# Nanobody mutants against a DUF6916 domain-containing protein

The target was a DUF6916 domain-containing protein from an unclassified Caulobacter.

Target sequence: MTLELTADLFDGHVGQTFRVGGVDLTLVLTAVERRAMQAWEAEITSRPPFTLMFRGPADAILPEGLRTLEAEGGPAYDLYIIPTHTPSTAHQNYQAVFN

Starting nanobody, numbered sequentially rather than by an antibody scheme: QVQLQESGGGLVQAGGSLRLSCAASGHTFSILVVGWFRQAPGKEREFVGAIIWSDGRTSYADSVKDRFTISRDNAKNTVYLEMNNLKPEDTAVYYCAANVFEFVLLKNEEDYDYWGQGTQVTVSS

Structure prediction before any mutation:
Amino acid sequence: MTLELTADLFDGHVGQTFRVGGVDLTLVLTAVERRAMQAWEAEITSRPPFTLMFRGPADAILPEGLRTLEAEGGPAYDLYIIPTHTPSTAHQNYQAVFN
Amino acid sequence: QVQLQESGGGLVQAGGSLRLSCAASGHTFSILVVGWFRQAPGKEREFVGAIIWSDGRTSYADSVKDRFTISRDNAKNTVYLEMNNLKPEDTAVYYCAANVFEFVLLKNEEDYDYWGQGTQVTVSS
Repeated sequence: MTLELTADLFDGHVGQTFRVGGVDLTLVLTAVERRAMQAWEAEITSRPPFTLMFRGPADAILPEGLRTLEAEGGPAYDLYIIPTHTPSTAHQNYQAVFN
Repeated sequence: QVQLQESGGGLVQAGGSLRLSCAASGHTFSILVVGWFRQAPGKEREFVGAIIWSDGRTSYADSVKDRFTISRDNAKNTVYLEMNNLKPEDTAVYYCAANVFEFVLLKNEEDYDYWGQGTQVTVSS
């Protein structure tokens, strides 16, 4: 049985730093954004949809892909990370979307 | 495979302006970042600036911030380096370079897979 990742697992990690496996990059989890489940979605899944918002340094970019993210001193997660449009010159933002 | 070709170098008086071009060809859909580097005689190659291909975000070395601007023309697969208020210390061979589908530290020349042959910029006092 494979446990699905839920938004509740990440609430305690907001503000924490994650190391990205295999590369010299750290990201900060800045938010867990939840979307209301539509009635038709409840017929096919029990997991409410959510998005993890990450912030990284402006001087690096990680292309879209499956990444291992390890919380400092804590568990590691395999997340599909997408770089998002970031109008600020101070940061590069990323998302992991769970529908 | 990506091929890069710089152009637009030349001799310019201090305080002047010059625009370099970096034309990309081949598998340009794979480009993640285009960077500009320069190497003065007897010095190590140094980062000038970079542009992220997909969204146009730019980053610059402190020494050229406010004087240099990087832009792109996606229709022509070309990146430009517009250099203003040039100083004698800007004299160097300028290179463009591309990172393809990989993690990149923008300032780290080792993260760039493809390089142009360079174009000379000479700033006279």

The complexes of target and binder were computer models, so every structure and binding outcome here is a prediction rather than a measurement.

## Leu32 to Val and Glu102 to Leu

Binding was evaluated for valine in place of the binder's Leu32 and leucine in place of Glu102, which together hurt predicted binding badly. Leu32, in CDR1, had packed against target Ile61 and Pro63, while Glu102, in CDR3, only grazed them. The mutant could not be placed reliably. Shorter valine may have fallen short of this hydrophobic patch, but either change could have been responsible.

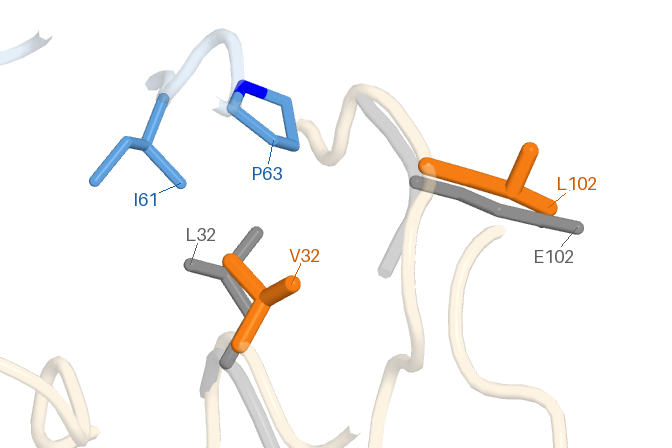
Valine at 32 and leucine at 102 with target Ile61 and Pro63; in close-ups, old side chains are gray, new ones orange and target residues blue. Here and below, any dashes link polar atoms that lie close in one sampled model; some don't hold up in repeat predictions, and the text doesn't count them.

## Leu32 to Phe and Leu105 to Phe

With phenylalanine in place of both Leu32 and Leu105, predicted binding improved. Phe32 kept the contacts with target Ile61 and Pro63 and added Leu62. In CDR3, Leu105 had only brushed target Asp24, Asp59 and Ala60, whereas Phe105 packed against Asp24 and Ala60. The broad rings probably covered surface that leucine left open, though their contributions were not separated. Both changes were carried forward into the running best.

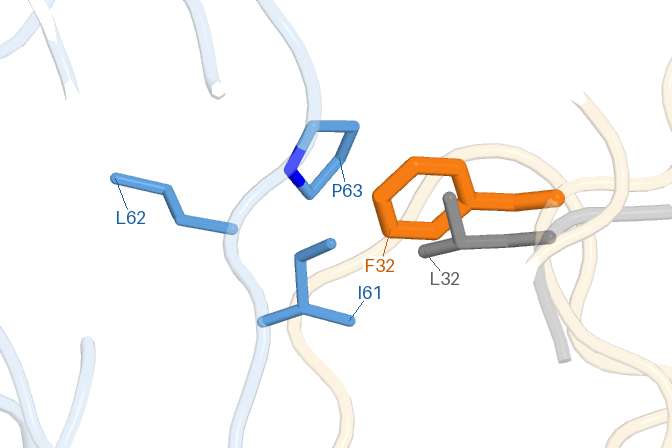
Phenylalanine in place of Leu32, with target Ile61, Leu62 and Pro63.

## Asp55 to Ser and Val104 to Asn

The mutant with serine in place of Asp55 and asparagine in place of Val104 was predicted to engage the target far less strongly than the running best did. Asp55, in CDR2, had hydrogen-bonded to target His85, and the backbone of Val104, in CDR3, to that of target Ile61. No trustworthy arrangement emerged to show which bond, if either, had suffered.

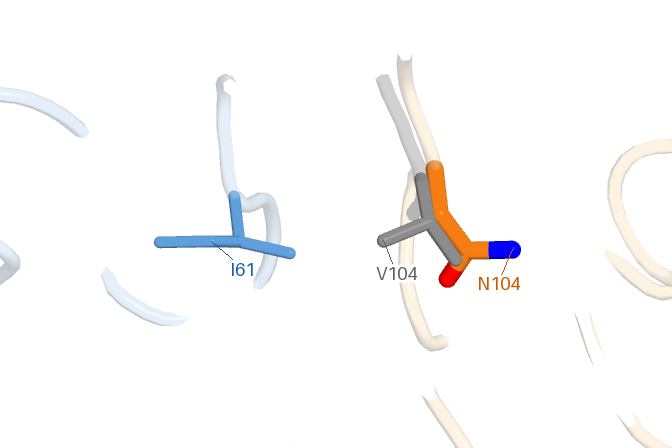
Asparagine in place of Val104, with target Ile61.

## Val33 to Tyr and Glu102 to Ala

Tyrosine in place of Val33, together with alanine in place of Glu102, greatly hurt modelled binding. Val33, in CDR1, had lain at the fringe of target Ile61, and Glu102 at the fringe of Ile61 and Pro63. The mutant's position was uncertain, and such light contacts did not explain the loss.

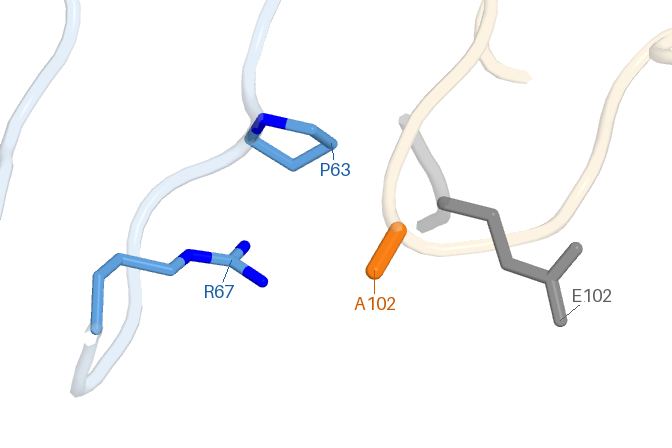
Alanine in place of Glu102, with target Pro63 and Arg67.

## Phe105 to Tyr and Leu106 to Trp

For tyrosine in place of Phe105 and tryptophan in place of Leu106, predicted binding worsened sharply. Phe105 had rested on target Asp24 and Ala60. Leu106, also in CDR3, had packed against target Asp59 and shared a backbone hydrogen bond with it. No dependable complex was found. The added hydroxyl or the bulky indole may have been hard to accommodate.

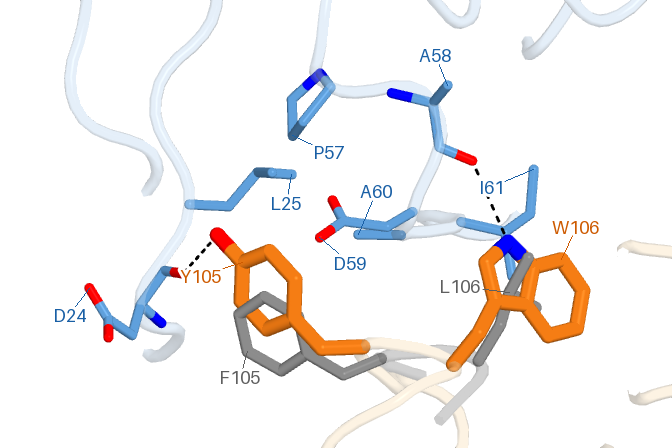
Tyrosine at 105 and tryptophan at 106, with target Asp24, Leu25 and Pro57 through Ile61.

## Val104 to Ile

The mutant with isoleucine in place of Val104 was expected to engage the target about as strongly as the running best did. The backbone hydrogen bond to target Ile61 persisted, and no packing was gained. Both residues branch at the beta carbon and favor an extended backbone, which may explain the tolerance. Valine was retained.

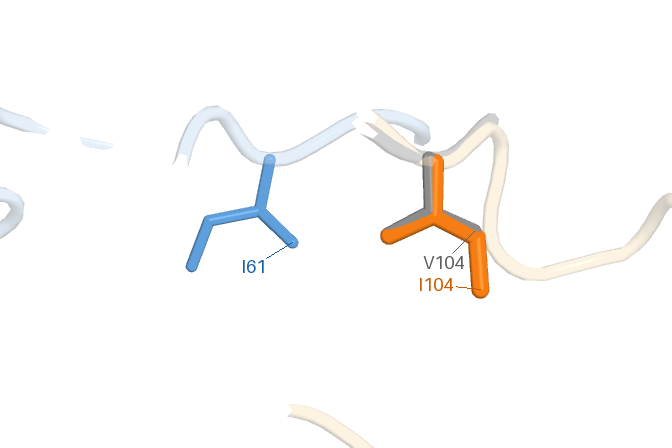
Isoleucine in place of Val104, with target Ile61.

## Ile52 to Leu and Val104 to Gln

Binding was evaluated for leucine in place of Ile52 and glutamine in place of Val104, which hurt it severely in the prediction. Ile52, in CDR2, had packed against target Ile61, whose backbone also bonded to binder Val104. The mutant had no reliable placement. Both changes removed beta branching beside the same target residue, so neither could be singled out.

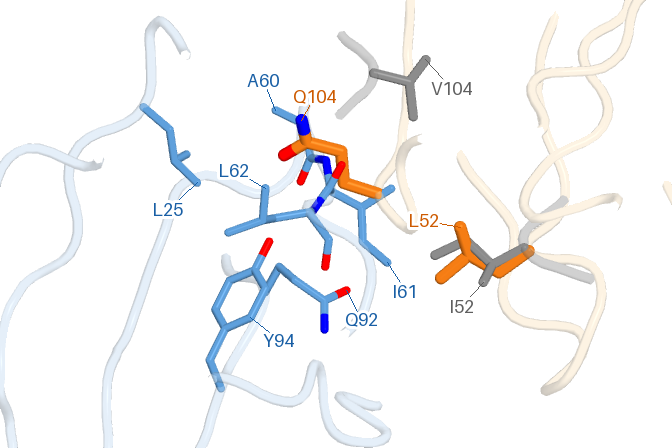
Leucine at 52 and glutamine at 104, laid onto the earlier design's pose, with target residues including Leu25, Ile61 and Tyr94.

## Phe105 to Pro

With proline in place of Phe105, computed binding became much worse. The ring that had covered target Asp24 and Ala60 was gone, and the model settled on no convincing complex. Proline also restricts the backbone, so it may have distorted the stretch where binder residues 104 and 106 bonded to the target's main chain.

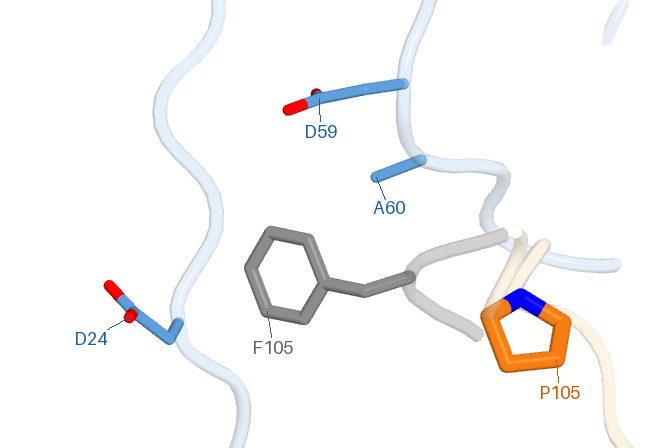
Proline in place of Phe105, laid onto the earlier design's pose, with target Asp24, Asp59 and Ala60.

## Leu106 to Phe

The mutant with phenylalanine in place of Leu106 was predicted to engage the target more strongly than the running best did. Phe106 kept the backbone bond and packing with target Asp59 and reached on to Ala60 and Ile61. The neighboring binder residue Phe105 also gained packing against Asp59. A flat, nonpolar ring apparently covered this target loop more fully than leucine had. This mutant became the running best.

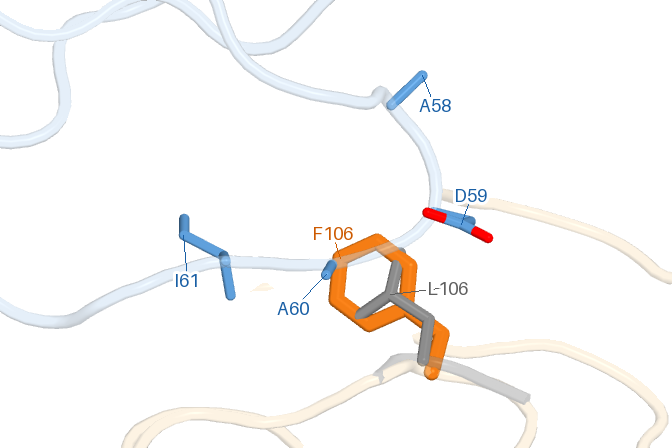
Phenylalanine in place of Leu106, with target Ala58, Asp59, Ala60 and Ile61.

## Glu102 to Asp and Phe103 to Gly

Aspartate in place of Glu102, combined with glycine in place of Phe103, hurt predicted binding heavily. Glu102 had been peripheral, but Phe103, in CDR3, had nestled among target Val23, Asp24, Leu25, Ala60, Ile61 and Leu62. The mutant could not be positioned with confidence. Emptying that largely hydrophobic site was the likelier cause, although the glycine was not tested alone.

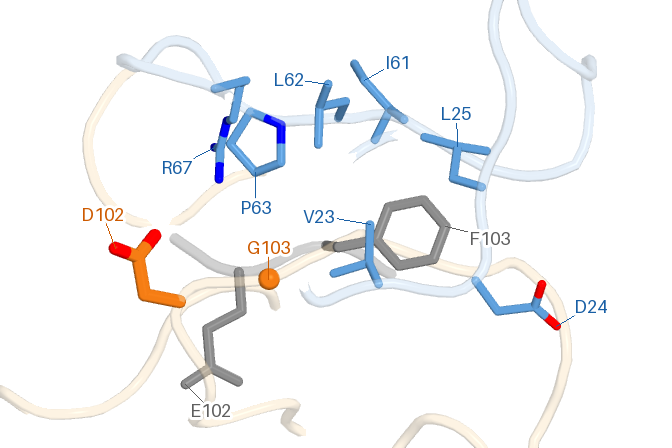
Aspartate at 102 and glycine at 103, with target residues including Val23, Leu25, Leu62 and Arg67.

## Glu102 to Gly

With glycine in place of Glu102, predicted binding held about level. Like glutamate, glycine made only glancing contact with target Ile61 and Pro63. The acidic side chain thus seemed dispensable, hinting that the partner changes mattered in the earlier pairs involving this position. Glutamate stayed in the running best.

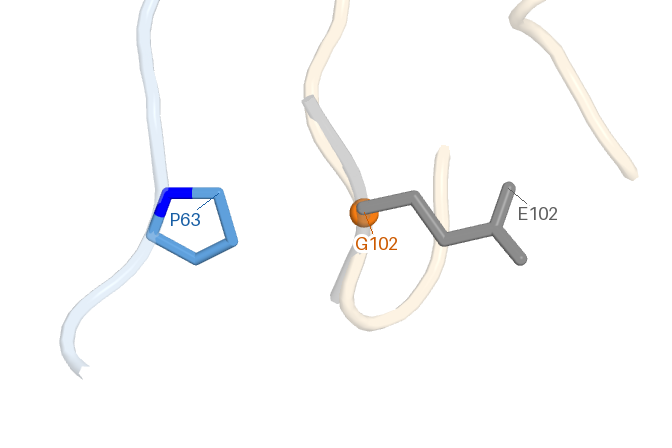
Glycine in place of Glu102, with target Pro63.

## Glu102 to Tyr

The mutant with tyrosine in place of Glu102 was computed to engage the target much less strongly than the running best did. Tyrosine still only skimmed target Ile61 and Pro63, so the contacts offered no explanation. A position that could spare its side chain evidently could not accept just any replacement.

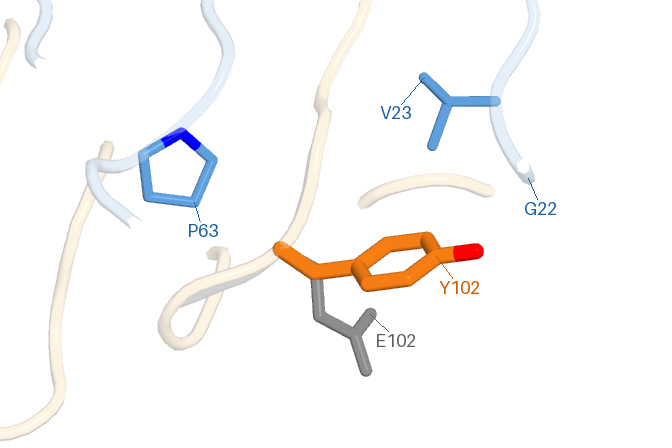
Tyrosine in place of Glu102, with target Gly22, Val23 and Pro63.

## Ile52 to Tyr and Phe105 to Asn

Binding was evaluated for tyrosine in place of Ile52 and asparagine in place of Phe105, which together did great harm in the model. Ile52 had leaned on target Ile61, and Phe105 on target Asp24, Asp59 and Ala60. The resulting complex was too uncertain to interpret. Crowding at 52, lost ring packing at 105, or both could have been the cause.

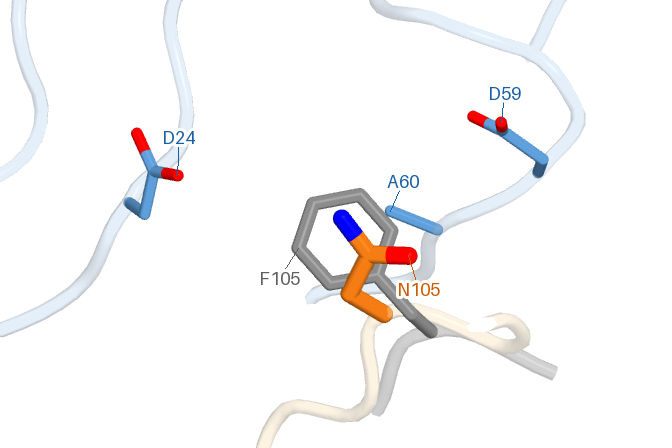
Asparagine in place of Phe105, with target Asp24, Asp59 and Ala60.

## Ser54 to Phe and Arg57 to Lys

For phenylalanine in place of Ser54 and lysine in place of Arg57, both in CDR2, predicted binding improved. Ser54 had made no lasting contact, whereas Phe54 packed against target Pro83 and Thr84. Lys57 kept arginine's hydrogen bond to target Gln92, packed against Thr86, and bonded to the backbone of Thr86, Ser88 and His91.

Proline offers a good surface for an aromatic ring, and lysine's compact ammonium group may have fitted among the loop's carbonyls better than arginine's broad tip. Neither change was isolated, and both joined the running best.

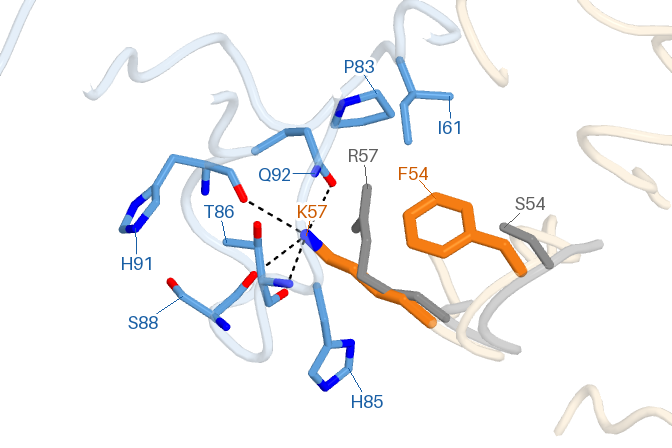
Phenylalanine at 54 and lysine at 57, with target residues including Pro83, Thr86, Ser88, His91 and Gln92.

## Phe105 to Glu and Phe106 to His

The mutant with glutamate in place of Phe105 and histidine in place of Phe106 was predicted to engage the target far more weakly than the running best did. The two rings had together covered target Asp24, Asp59, Ala60 and Ile61, and no credible placement was found without them. Glutamate may have been repelled by the aspartates, and polar histidine may have packed less well.

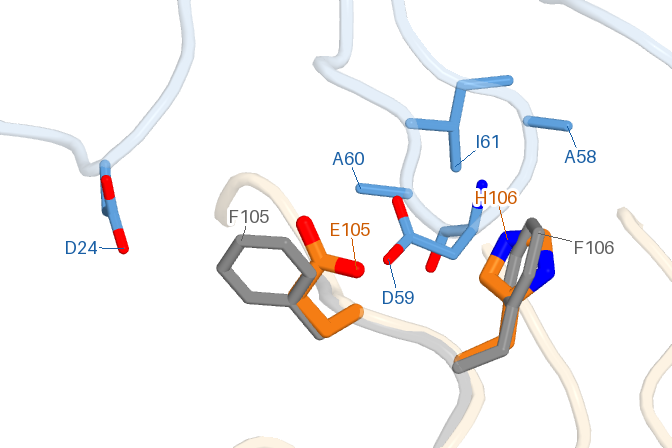
Glutamate at 105 and histidine at 106, laid onto the earlier design's pose, with target Asp24 and Ala58 through Ile61.

## Asp55 to Glu and Phe103 to Glu

Glutamate in place of both Asp55 and Phe103 hurt predicted binding by a wide margin. Glu55 preserved the hydrogen bond and packing with target His85 and added a bond to the Thr86 backbone, though binder Lys57 stopped packing on Thr86. Glu103 formed a salt bridge with target Arg67 but kept only Val23 of phenylalanine's packing partners. Binder Phe105 left target Asp59 and picked up Val23 and Leu25.

The new polar bonds apparently could not repay the lost hydrophobic packing, although the change at 55 might have contributed too.

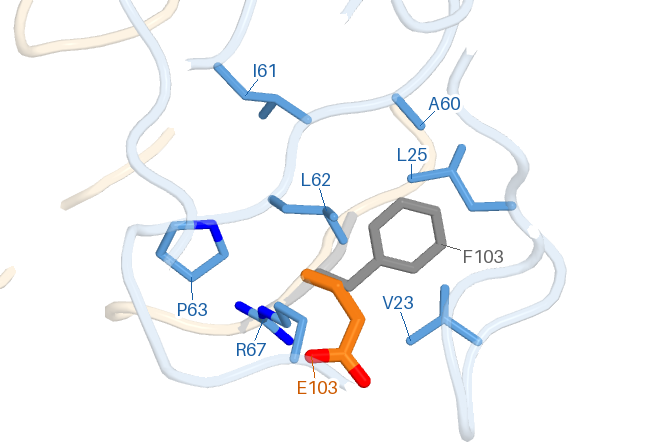
Glutamate in place of Phe103, with target residues including Val23, Leu25, Leu62 and Arg67.

## Phe106 to Gln

With glutamine in place of Phe106, modelled binding worsened greatly. Gln106 kept the backbone bond to target Asp59 and the packing on Ala60, and gained hydrogen bonds to the backbone of Ala58 and Ala60. It lost the packing on Asp59 and Ile61. Hydrogen bonds at an interface often just replace bonds to water, so nonpolar coverage was probably worth more here.

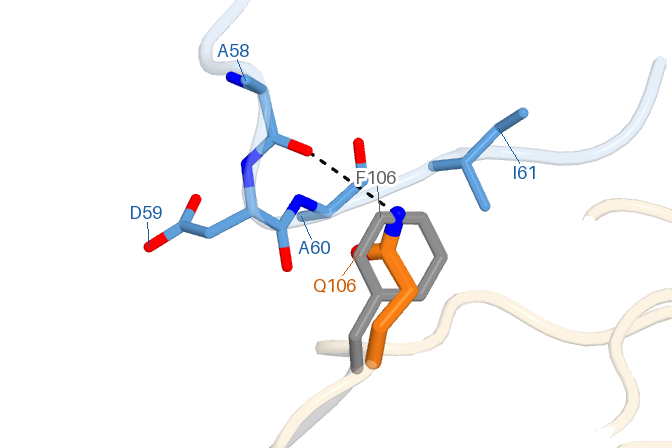
Glutamine in place of Phe106, with target Ala58, Asp59, Ala60 and Ile61.

## Phe32 to Glu

The mutant with glutamate in place of Phe32 was expected to engage the target much less strongly than the running best did. Glu32 still touched target Pro63 but lost Ile61 and Leu62, and binder Phe101 lost its own packing on Pro63. A carboxylate likely suited this nonpolar patch poorly, and the ring may also have supported neighboring CDR3.

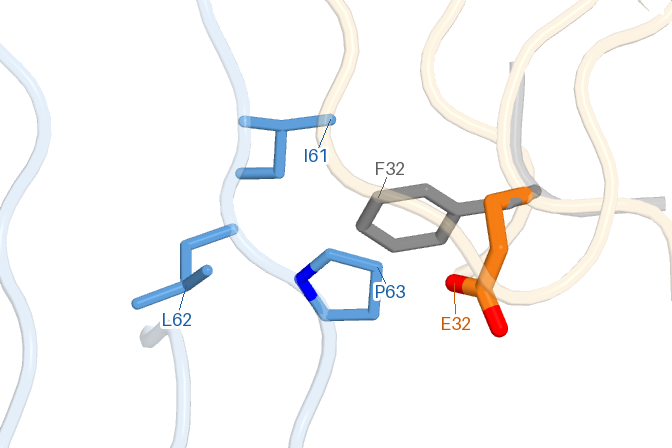
Glutamate in place of Phe32, with target Ile61, Leu62 and Pro63.

## Val104 to Leu

Binding was evaluated for leucine in place of Val104, which hurt it greatly in the prediction. Leu104 kept the backbone bond to target Ile61 and added packing on Val23, Leu25 and Leu62, so the contacts alone did not explain the loss. It may have competed with binder Phe103 for that site. A need for beta branching would also fit, since isoleucine was tolerated while mutants carrying leucine, asparagine or glutamine were not.

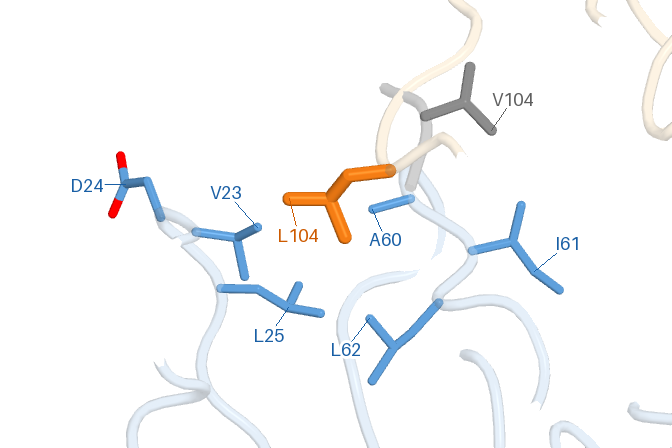
Leucine in place of Val104, with target Val23 through Leu25 and Ala60 through Leu62.

## The final design

The best design overall carried phenylalanine in place of Leu32, Ser54, Leu105 and Leu106, and lysine in place of Arg57. It was predicted to bind far better than the starting nanobody, with a confidently modelled interface.

Final sequence: QVQLQESGGGLVQAGGSLRLSCAASGHTFSIFVVGWFRQAPGKEREFVGAIIWFDGKTSYADSVKDRFTISRDNAKNTVYLEMNNLKPEDTAVYYCAANVFEFVFFKNEEDYDYWGQGTQVTVSS

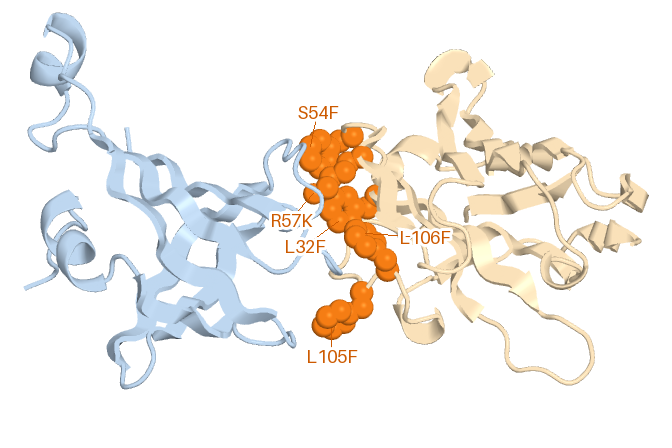
The whole final complex, with the target pale blue, the binder pale orange and side chains that differ from the start as orange spheres.

## What the predictions favored

The predictions favored nonpolar coverage of the target loop from Asp59 to Pro63 and of nearby Val23 to Leu25. Binder Phe103 sat at the center, flanked by Phe32 and Phe101 at the Pro63 end, Phe105 and Phe106 at the Asp59 end, and Ile52 against Ile61. The backbone at binder positions 104 and 106 bonded to target Ile61 and Asp59, with valine or isoleucine preferred at 104.

At the second patch, the favored CDR2 combination was Phe54 against target Pro83 and Thr84, Asp55 bonded to His85, and Lys57 bonded to Gln92 and the neighboring loop backbone.

The predictions disfavored glutamate at binder position 32, tyrosine at 102, leucine at 104, proline at 105 and glutamine at 106, each tested alone. Paired changes also cautioned against removing the ring at 103, polar residues at 105, and tryptophan or histidine at 106. Wherever new hydrogen bonds or a salt bridge came at the expense of phenylalanine packing, the predictions favored keeping the ring.